# Reading a nanobody's grip on diphthamide biosynthesis protein 3, one mutation at a time

The surface covered here is a small patch of loops and strand edges near the start of the target chain. It mixes two characters. D4, E9, D10 and E12 bring negative charge, while Y3, Y22, P23, P25 and L51 offer rings and greasy surface, with C24 and C26 close by. The target is diphthamide biosynthesis protein 3, a small metal-binding protein needed to make diphthamide, a modified histidine in elongation factor 2. Every structure and every outcome described below was predicted by computer; none was measured at the bench.

Target sequence: MSYDDVEIEDMEWNEELQAYTYPCPCGDLFQITKDDLKLGEEIARCPSCSLYITVIYNIEDFSDHNRNNKPLQPSNPQSLTVA

The binder is a nanobody, a single antibody domain that reaches its target mainly through three loops, CDR1, CDR2 and CDR3. Residues are numbered sequentially along each chain as shown, not by an antibody scheme.

Starting nanobody: QVQLVETGGGLVQAGGSLRLSCATSGFISNIKMEGWYRQAPGKERELVASIDSKGRTFYADSVKGRFTISRDNAKNTISLEMNSLKPDDTAVYYCNIKSYEGRYTDNWGQGTQVTVSS

Here is the predicted structure of the unmutated complex.
Amino acid sequence: MSYDDVEIEDMEWNEELQAYTYPCPCGDLFQITKDDLKLGEEIARCPSCSLYITVIYNIEDFSDHNRNNKPLQPSNPQSLTVA
Amino acid sequence: QVQLVETGGGLVQAGGSLRLSCATSGFISNIKMEGWYRQAPGKERELVASIDSKGRTFYADSVKGRFTISRDNAKNTISLEMNSLKPDDTAVYYCNIKSYEGRYTDNWGQGTQVTVSS
């Protein structure tokens, strides 16, 4: 089905694209825009191949009533630590 | 401070074989993707093969069935076995390691020349 299930905290925010990105094995990046996340979209697609990932996130973190709140940025050291 | 060093390149006749190796000096934490790219004169660098953290491999269509990527975790190396080489495979080959420490970082080797003569 999807290539992987990826926590949004493991994705990198790209300011120019206004999208979260994640490495694709084809050498490009899976992408999902902030606008799509606000609409409940869970699929980040690669523009160069047919692979996609399922993005795991809490939609309430992207609700319009919290438009300036960005608690999901992957700057949280605890959530980025792998044993 | 981390260096990737490719070895195994050279001149080979069409139909021949080469094996490239990429050794890492230093430590890279949280490796997410490893791969081989190549760049021929006048062309953009292209992915040849990749291997992810779960061992899944991916190949460019032009090399499927001829090239094999592998990883040796004990030696901290990745390799590219290249069989049935064609003149079109002539390029500089680069190893690449993508890691994550708050951001995705590409680590590139300096490259090794592969030349396939007819």
């Amino acid at each position: 089905m999807s290539y992987d299930d990826v926590e949004i905290e493991d994705m990198e925010w790209n300011e120019e694209l206004q999208a979260y990105t994640y490495p694709c094995p084809c050498g490009d990046l899976f992408q999902i825009t902030k606008d799509d996340l606000k609409l409940g979209e869970e699929i980040a697609r690669c523009p160069s191949c047919s692979l996609y990932i399922t993005v795991i996130y809490n939609i309430e973190d992207f609700s319009d009533h919290n438009r300036n709140n960005k608690p999901l940025q992957p700057s949280n050291p605890q959530s980025l630590t792998v044993a | 401070q981390v260096q990737l060093v490719e070895t195994g390149g050279g001149l080979v006749q069409a139909g021949g074989s080469l094996r490239l190796s990429c050794a890492t000096s230093g430590f890279i934490s949280n490796i997410k993707m490893e791969g081989w790219y190549r760049q021929a004169p006048g062309k953009e660098r292209e992915l040849v093969a990749s291997i992810d953290s779960k061992g899944r491999t991916f190949y460019a269509d032009s090399v499927k069935g001829r090239f094999t990527i592998s990883r040796d975790n004990a030696k901290n190396t990745i390799s590219l076995e290249m069989n049935s080489l064609k003149p079109d495979d002539t390029a500089v080959y680069y190893c690449n390691i993508k890691s994550y420490e708050g951001r995705y970082t590409d680590n590139w080797g300096q490259g090794t020349q592969v030349t396939v003569s007819s």

In the starting model, the binder's CDR2 faced the target's Y3, D4 and P25, and its CDR3 ran along E9 to E12 and on to Y22 and P23. M33 in CDR1 sat against P25, and L47 in the framework touched C26. Each trial below is compared with the parent sequence, meaning the best design up to that point.

Trial 1. The starting design was the parent sequence, and two mutations were made together: N30F in CDR1 and R56L in CDR2. N30 had no steady contact with the target. R56 was busy, with a hydrogen bond to the backbone of the target's Y3, packing against Y3 and a salt bridge to D4. The pair is computed to be highly unfavorable, and the model could not place either new side chain with confidence. Leucine carries no charge to pair with D4, which may be part of the reason, though the share of N30F is unknown. The parent sequence stayed as it was.

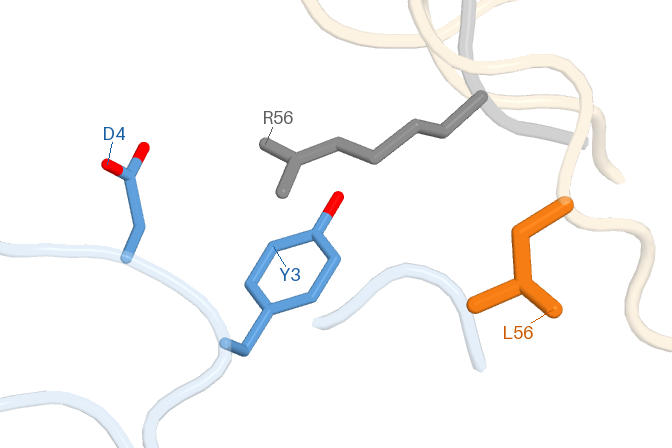
Close-up of R56L near the target's Y3 and D4, with the old side chain in gray, the new one in orange and the target's residues in blue. The close-ups each come from a single predicted structure, whose polar contacts are dashed; the discussion ignores those that don't recur across predictions.

Trial 2. R56P in CDR2 was combined with Y104R in CDR3. R56 had the Y3 and D4 contacts just described. Y104 formed a hydrogen bond to the backbone of the target's D10, packed on E12, Y22 and P23, and used its own backbone to bond with E12. By the model, this double mutant is far less likely to bind, and no trustworthy position emerged for either residue. Proline has neither charge nor length to replace arginine, and arginine lacks tyrosine's ring, so both changes may have cost something. The parent sequence was kept.

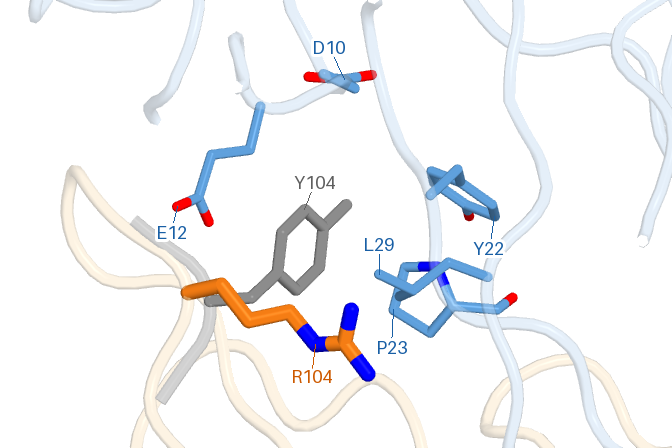
Close-up of Y104R, laid onto the earlier design's pose, near the target's D10, E12, Y22 and P23.

Trial 3. D52Y in CDR2 came with G102F in CDR3. D52 made a hydrogen bond to the target's Y3, while G102 had no steady contact. The combination is predicted to be severely damaging, with both new side chains left in uncertain positions. Each mutation put a large ring where a small residue had been, so crowding is a plausible cause, but the trial cannot say which ring mattered more. The parent sequence did not change.

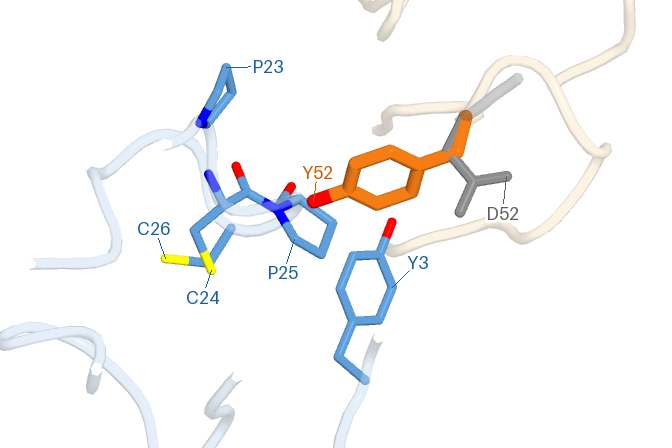
Close-up of D52Y, laid onto the earlier design's pose, near the target's Y3, P23 and P25.

Trial 4. Y104N was tested alone. As before, Y104 packed on the target's E12, Y22 and P23, with a side-chain hydrogen bond to the backbone of D10 and a backbone bond to E12. The mutant is predicted to bind worse, and the model gave no dependable placement for N104. Asparagine is smaller and more polar than tyrosine and has no ring, so it probably offers Y22 and P23 much less to rest against. The starting design remained the parent sequence.

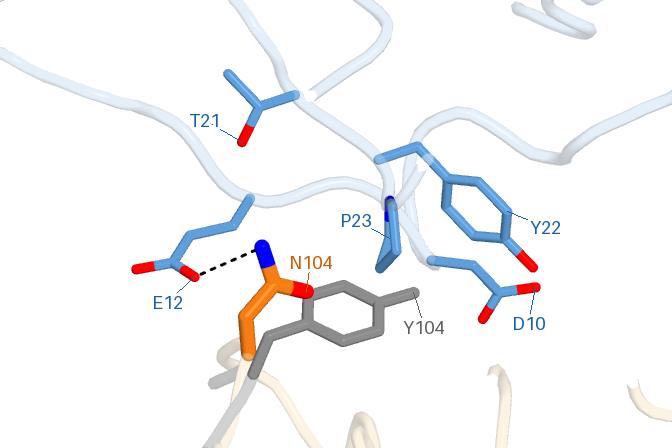
Close-up of Y104N near the target's D10, E12, Y22 and P23.

Trial 5. K54T changed a single CDR2 residue whose one listed contact was a salt bridge to the target's D4. The mutation is computed to be unfavorable, and T54 did not settle into a reliable pose. Threonine is short and uncharged, so the likeliest loss is the attraction between lysine's positive charge and D4's negative one. K54 stayed in the parent sequence.

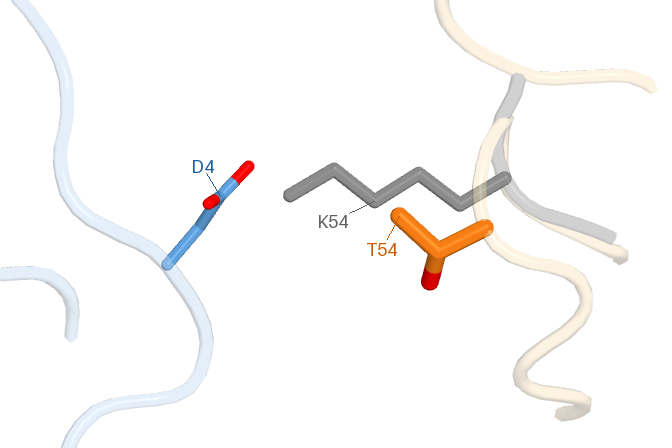
Close-up of K54T near the target's D4.

Trial 6. M33W altered CDR1, where M33 packed on the target's P25. Tryptophan is also hydrophobic, but much larger. This mutant is far less likely to bind, by the model, and the position of W33 could not be trusted. An inference from size is that the space beside P25 has little room for so bulky a side chain. M33 was retained.

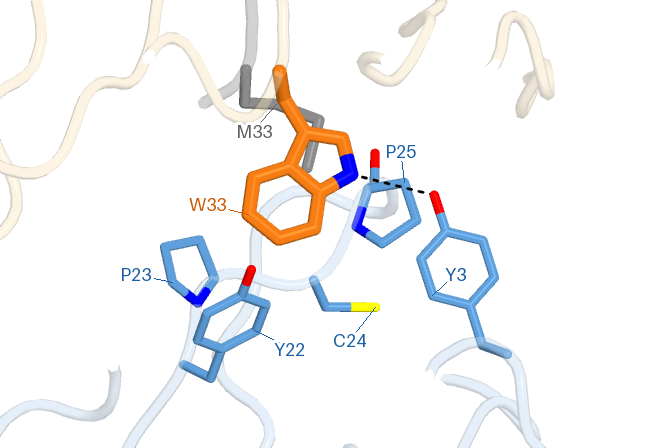
Close-up of M33W near the target's Y3, P23, C24 and P25.

Trial 7. F58V in CDR2 was paired with Y104L in CDR3. F58 packed on the target's Y3, P25 and L51; Y104 had its contacts with D10, E12, Y22 and P23. Together the mutations are predicted to be very damaging, and neither new residue was confidently placed. Both replacements are greasy, so hydrophobic character alone was evidently not enough; both also remove an aromatic ring, a likely common thread. Which loss weighed more cannot be told. The parent sequence stood.

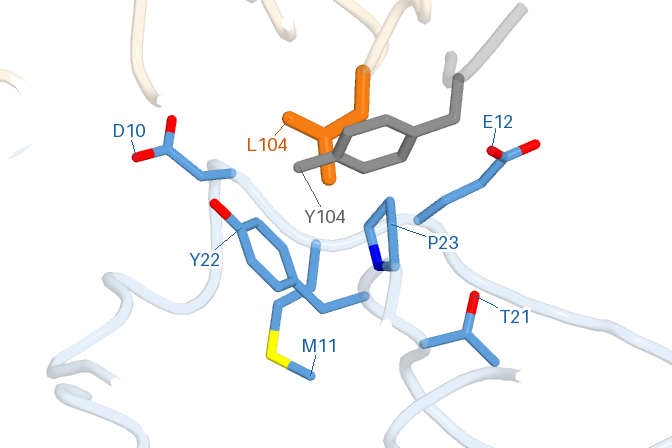
Close-up of Y104L near the target's D10, M11, E12, Y22 and P23.

Trial 8. R56T was made by itself, replacing the arginine that bonded to the backbone of the target's Y3, packed on its ring and paired with D4. The model expects much worse binding, with no clear pose for T56. Because nothing else changed, the drop belongs to position 56. Threonine has no positive charge and is far shorter, so it probably cannot serve both Y3 and D4. R56 remained in the parent sequence.

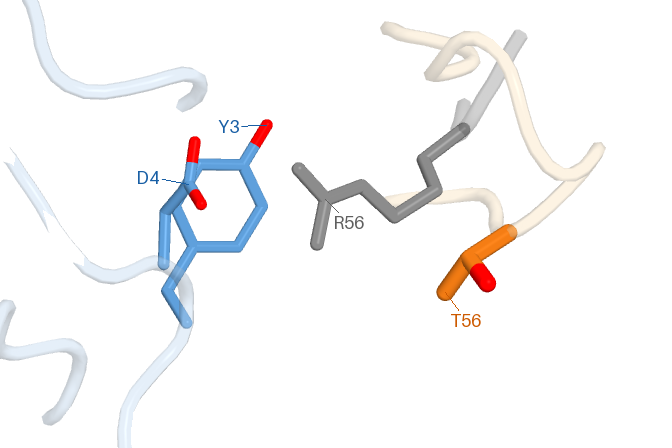
Close-up of R56T near the target's Y3 and D4.

Trial 9. Y100A trimmed a CDR3 side chain that formed a hydrogen bond to the backbone of the target's E9 and packed on D10. The mutant is predicted to bind worse, and A100 had no position the model would vouch for. Alanine has almost no side chain, so it can supply neither the packing nor the side-chain hydrogen bond. Y100 was kept.

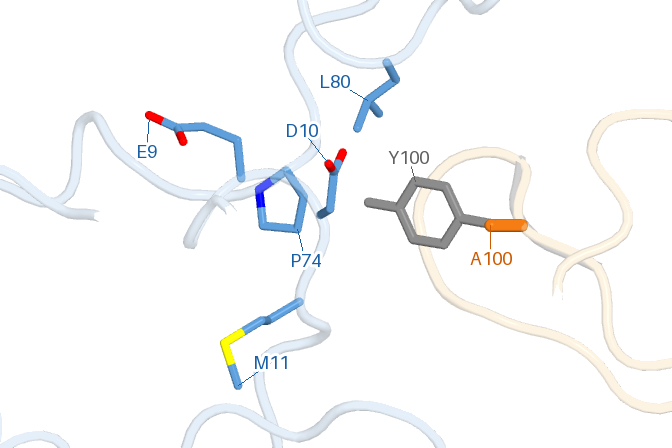
Close-up of Y100A, laid onto the earlier design's pose, near the target's E9, D10 and M11.

Trial 10. S50L and R56L were introduced together in CDR2. S50 made a hydrogen bond to the backbone of the target's P25, and R56 held Y3 and D4. The pair is computed to be strongly unfavorable, and both leucines were left without a firm placement. Each swap replaced a polar side chain with one that cannot form a hydrogen bond, which may explain the result, although S50L was never separated from R56L. The parent sequence was unchanged.

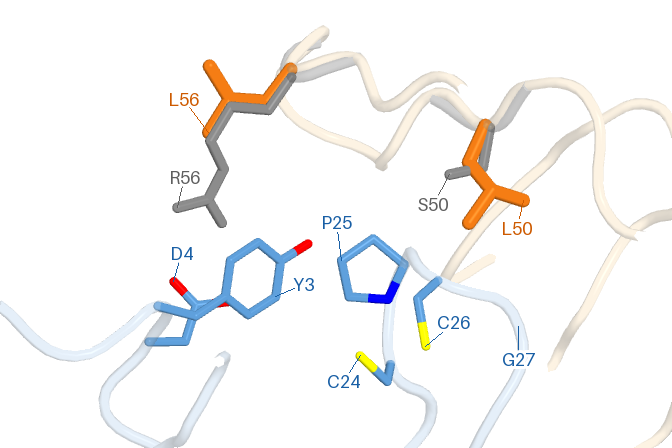
Close-up of R56L and S50L, laid onto the earlier design's pose, near the target's Y3, D4, P25 and C26.

Trial 11. R56K was the mildest swap yet at position 56, since lysine keeps arginine's positive charge. The old residue's contacts were the same as before: Y3 by hydrogen bond and packing, D4 by salt bridge. Even so, the mutant is predicted to be greatly damaging, and K56 had no convincing pose. Positive charge by itself therefore seems insufficient here; the rest of arginine's larger polar group probably mattered too. R56 stayed.

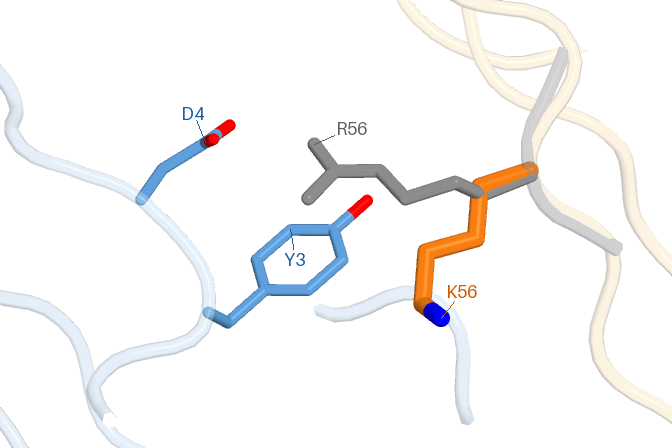
Close-up of R56K, laid onto the earlier design's pose, near the target's Y3 and D4.

Trial 12. Y104F returned to CDR3, removing only the hydroxyl group from Y104, which had bonded to the backbone of the target's D10 and packed on E12, Y22 and P23. This mutation is computed to be favorable. F104 lost the D10 hydrogen bond but still packed on E12, Y22 and P23, added M11, and preserved the bond from its own backbone to E12. A likely reading is that the ring matters more than the hydroxyl in this greasy spot. Y104F was carried forward into a new parent sequence.

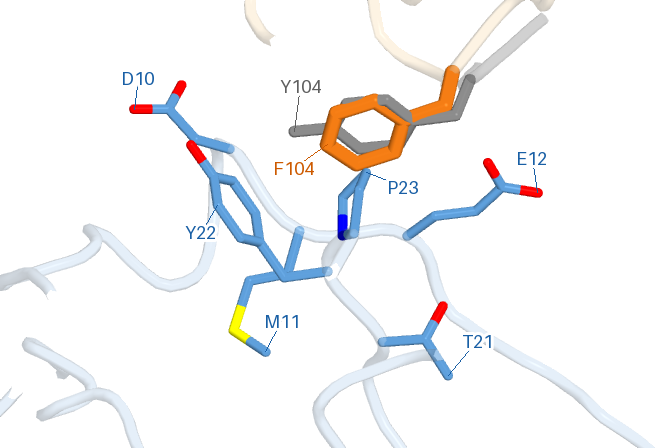
Close-up of Y104F near the target's D10, M11, E12, Y22 and P23.

Trial 13. M33L was added to the parent sequence that now held F104. M33 packed on the target's P25, and leucine is a hydrophobic residue of similar size. The mutant is predicted to bind better. L33 packed on P25 just as methionine had, so the contacts show that the swap was compatible but do not explain the gain. M33L joined Y104F in the parent sequence.

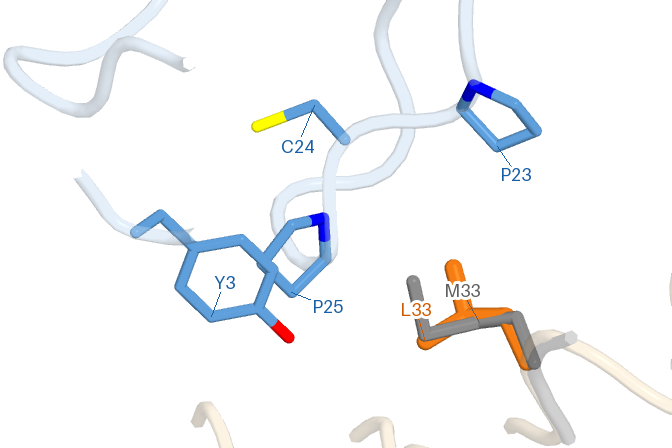
Close-up of M33L near the target's Y3, P23, C24 and P25.

Trial 14. F58L was tried on its own in CDR2. In this parent sequence, F58 packed on the target's P25 and C26. The mutation is predicted to be disadvantageous. Yet L58 touched the same two residues, and the binder's S50 even gained packing on P25, so the contact list does not account for the decline. The loss of an aromatic ring is a possible cause, no more. F58 was retained.

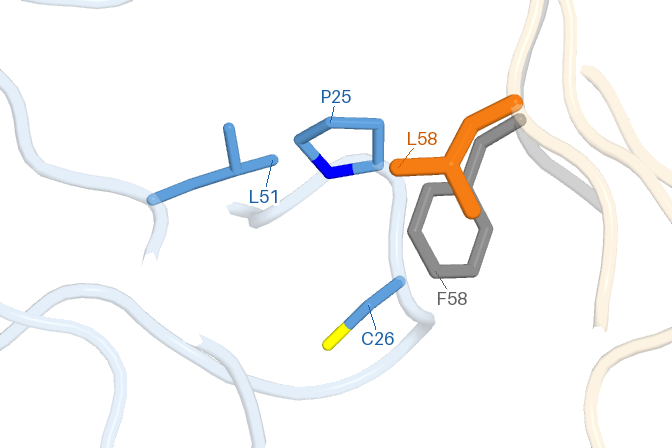
Close-up of F58L near the target's P25, C26 and L51.

Trial 15. K54N in CDR2 was joined by Y100D in CDR3. K54 held a salt bridge to the target's D4, and Y100 bonded to the backbone of E9 while packing on D10. The double mutant is far less likely to bind, by the model. N54 made no steady contact, and D100 kept only a faint touch on D10. The first mutation removed a positive charge near D4 and the second added a negative one near E9 and D10, so poorer charge matching is a reasonable inference for the pair. The parent sequence held.

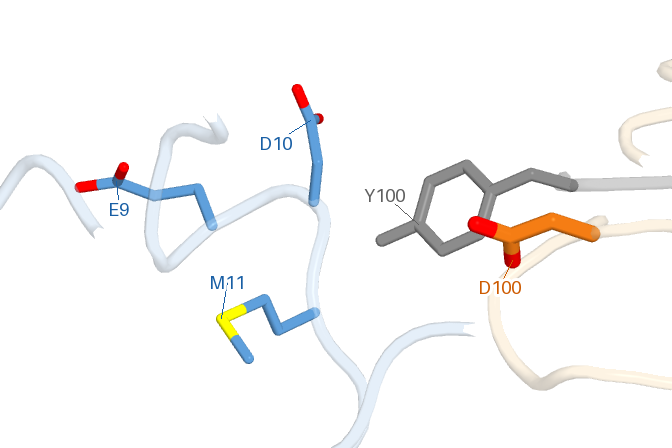
Close-up of Y100D near the target's E9, D10 and M11.

Trial 16. F104E replaced the phenylalanine brought in by Y104F. F104 packed on the target's E12, Y22 and P23 and bonded to E12 through its backbone. The mutant is computed to be markedly unfavorable, and E104 found no credible position. Glutamate swaps a greasy ring for a negative charge, probably a poor match for Y22 and P23 and for the like charge of E12. F104 stayed in the parent sequence.

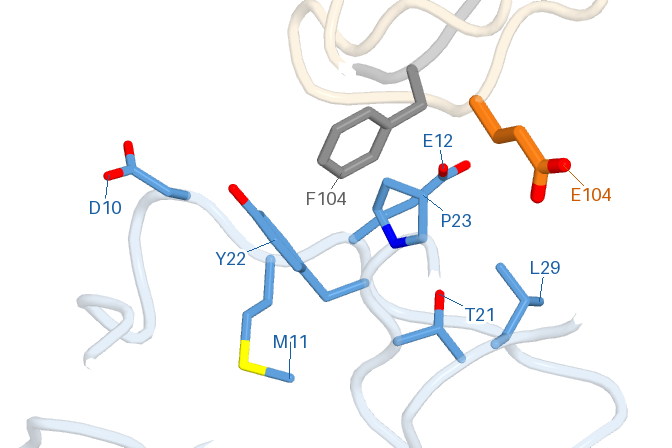
Close-up of F104E near the target's D10, M11, E12, Y22 and P23.

Trial 17. R56F in CDR2 was combined with Y100W in CDR3. R56 still had its hydrogen bond, packing and salt bridge with the target's Y3 and D4; Y100 bonded to the backbone of E9 and packed on D10. The pair is predicted to be advantageous. F56 packed on M1, Y3 and P25, W100 packed on D10, M11 and E12, and the binder's D52 now packed on Y3 as well. Broader aromatic packing may have outweighed the lost polar contacts, but the two mutations were not tested apart. Both were carried forward, alongside M33L and Y104F.

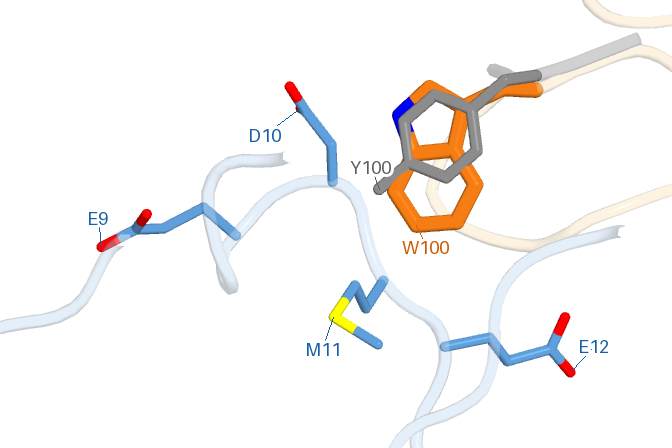
Close-up of Y100W near the target's E9, D10, M11 and E12.

Trial 18. L33D in CDR1 was made with F56R in CDR2, the latter restoring the original arginine. L33 packed on the target's P25, and F56 on M1, Y3 and P25. This combination is predicted to bind far worse, with neither side chain placed reliably. Aspartate puts a charge where only hydrophobic residues had packed on P25, a likely problem, but the effect of F56R cannot be separated from it. The parent sequence was not altered.

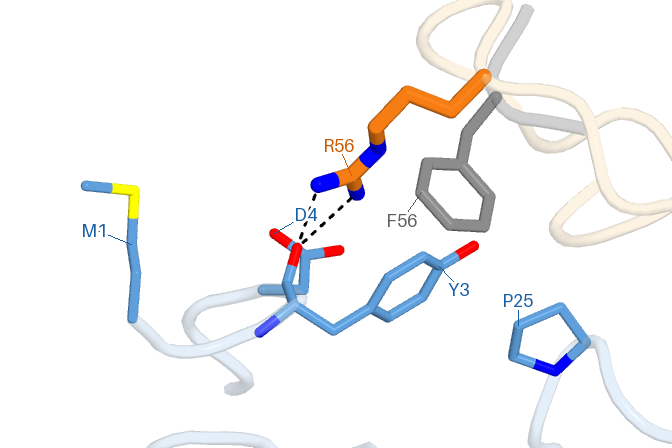
Close-up of F56R near the target's M1, Y3, D4 and P25.

Trial 19. L33Y was coupled with F56H, at the same two positions. L33 rested on the target's P25, and F56 covered M1, Y3 and P25. The outcome is computed to be deeply unfavorable, even though Y33 made new contacts: a hydrogen bond to the backbone of P23 and packing on P23, C24 and P25. H56, however, only grazed Y3, and the binder's W100 lost its packing on E12. Histidine is smaller and more polar than phenylalanine, which may explain the weaker hold at 56; the gains at 33 did not make up the difference. The parent sequence from trial 17 stood.

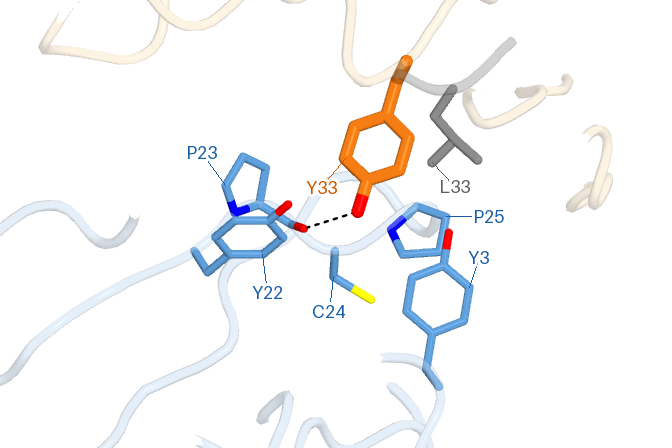
Close-up of L33Y near the target's Y3, P23, C24 and P25.

The best design overall was therefore the one from trial 17, carrying M33L, R56F, Y100W and Y104F. It is predicted to bind far better than the starting nanobody.

Final nanobody: QVQLVETGGGLVQAGGSLRLSCATSGFISNIKLEGWYRQAPGKERELVASIDSKGFTFYADSVKGRFTISRDNAKNTISLEMNSLKPDDTAVYYCNIKSWEGRFTDNWGQGTQVTVSS

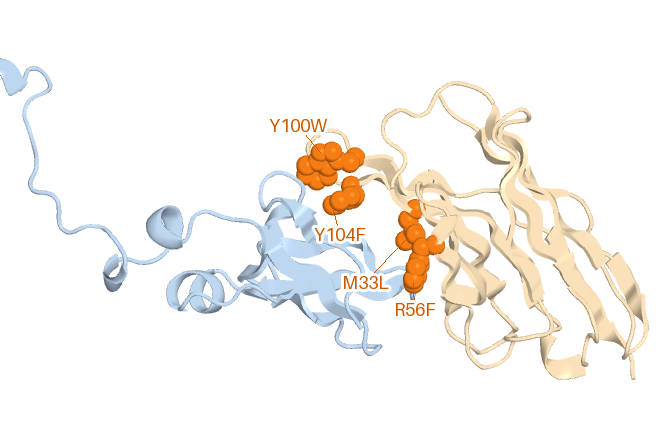
The whole final complex, with the target in pale blue, the binder in pale orange and the side chains that differ from the start as orange spheres.

What does this target want from a binder? The predictions favor an aromatic, mostly greasy surface with a few well-placed polar contacts. At position 104, beside the target's Y22 and P23, they favor phenylalanine, with tyrosine second; asparagine and glutamate each fared worse alone, and arginine and leucine fared badly in pairs. At 33, against P25, a mid-sized hydrophobic residue is favored, leucine over methionine. Tryptophan did poorly there alone, as did aspartate and tyrosine in company.

Position 56, facing Y3, is subtler. Arginine worked in the early designs, and neither threonine nor lysine could replace it. Phenylalanine is favored in the final design, but it arrived together with tryptophan at 100, so its own contribution is unproven. The same doubt applies to W100. Alanine at 100 was predicted to be worse, which supports keeping a large side chain near D10, and aspartate did badly alongside K54N.

The predictions also favor keeping F58, since leucine was worse alone, and K54, whose positive charge suits D4. S50 and D52 are best left as they are, with less certainty, because they were changed only in pairs. The main things to avoid are added negative charge near E9, D10 and E12, loss of rings at 58 and 104, and excess bulk beside P25.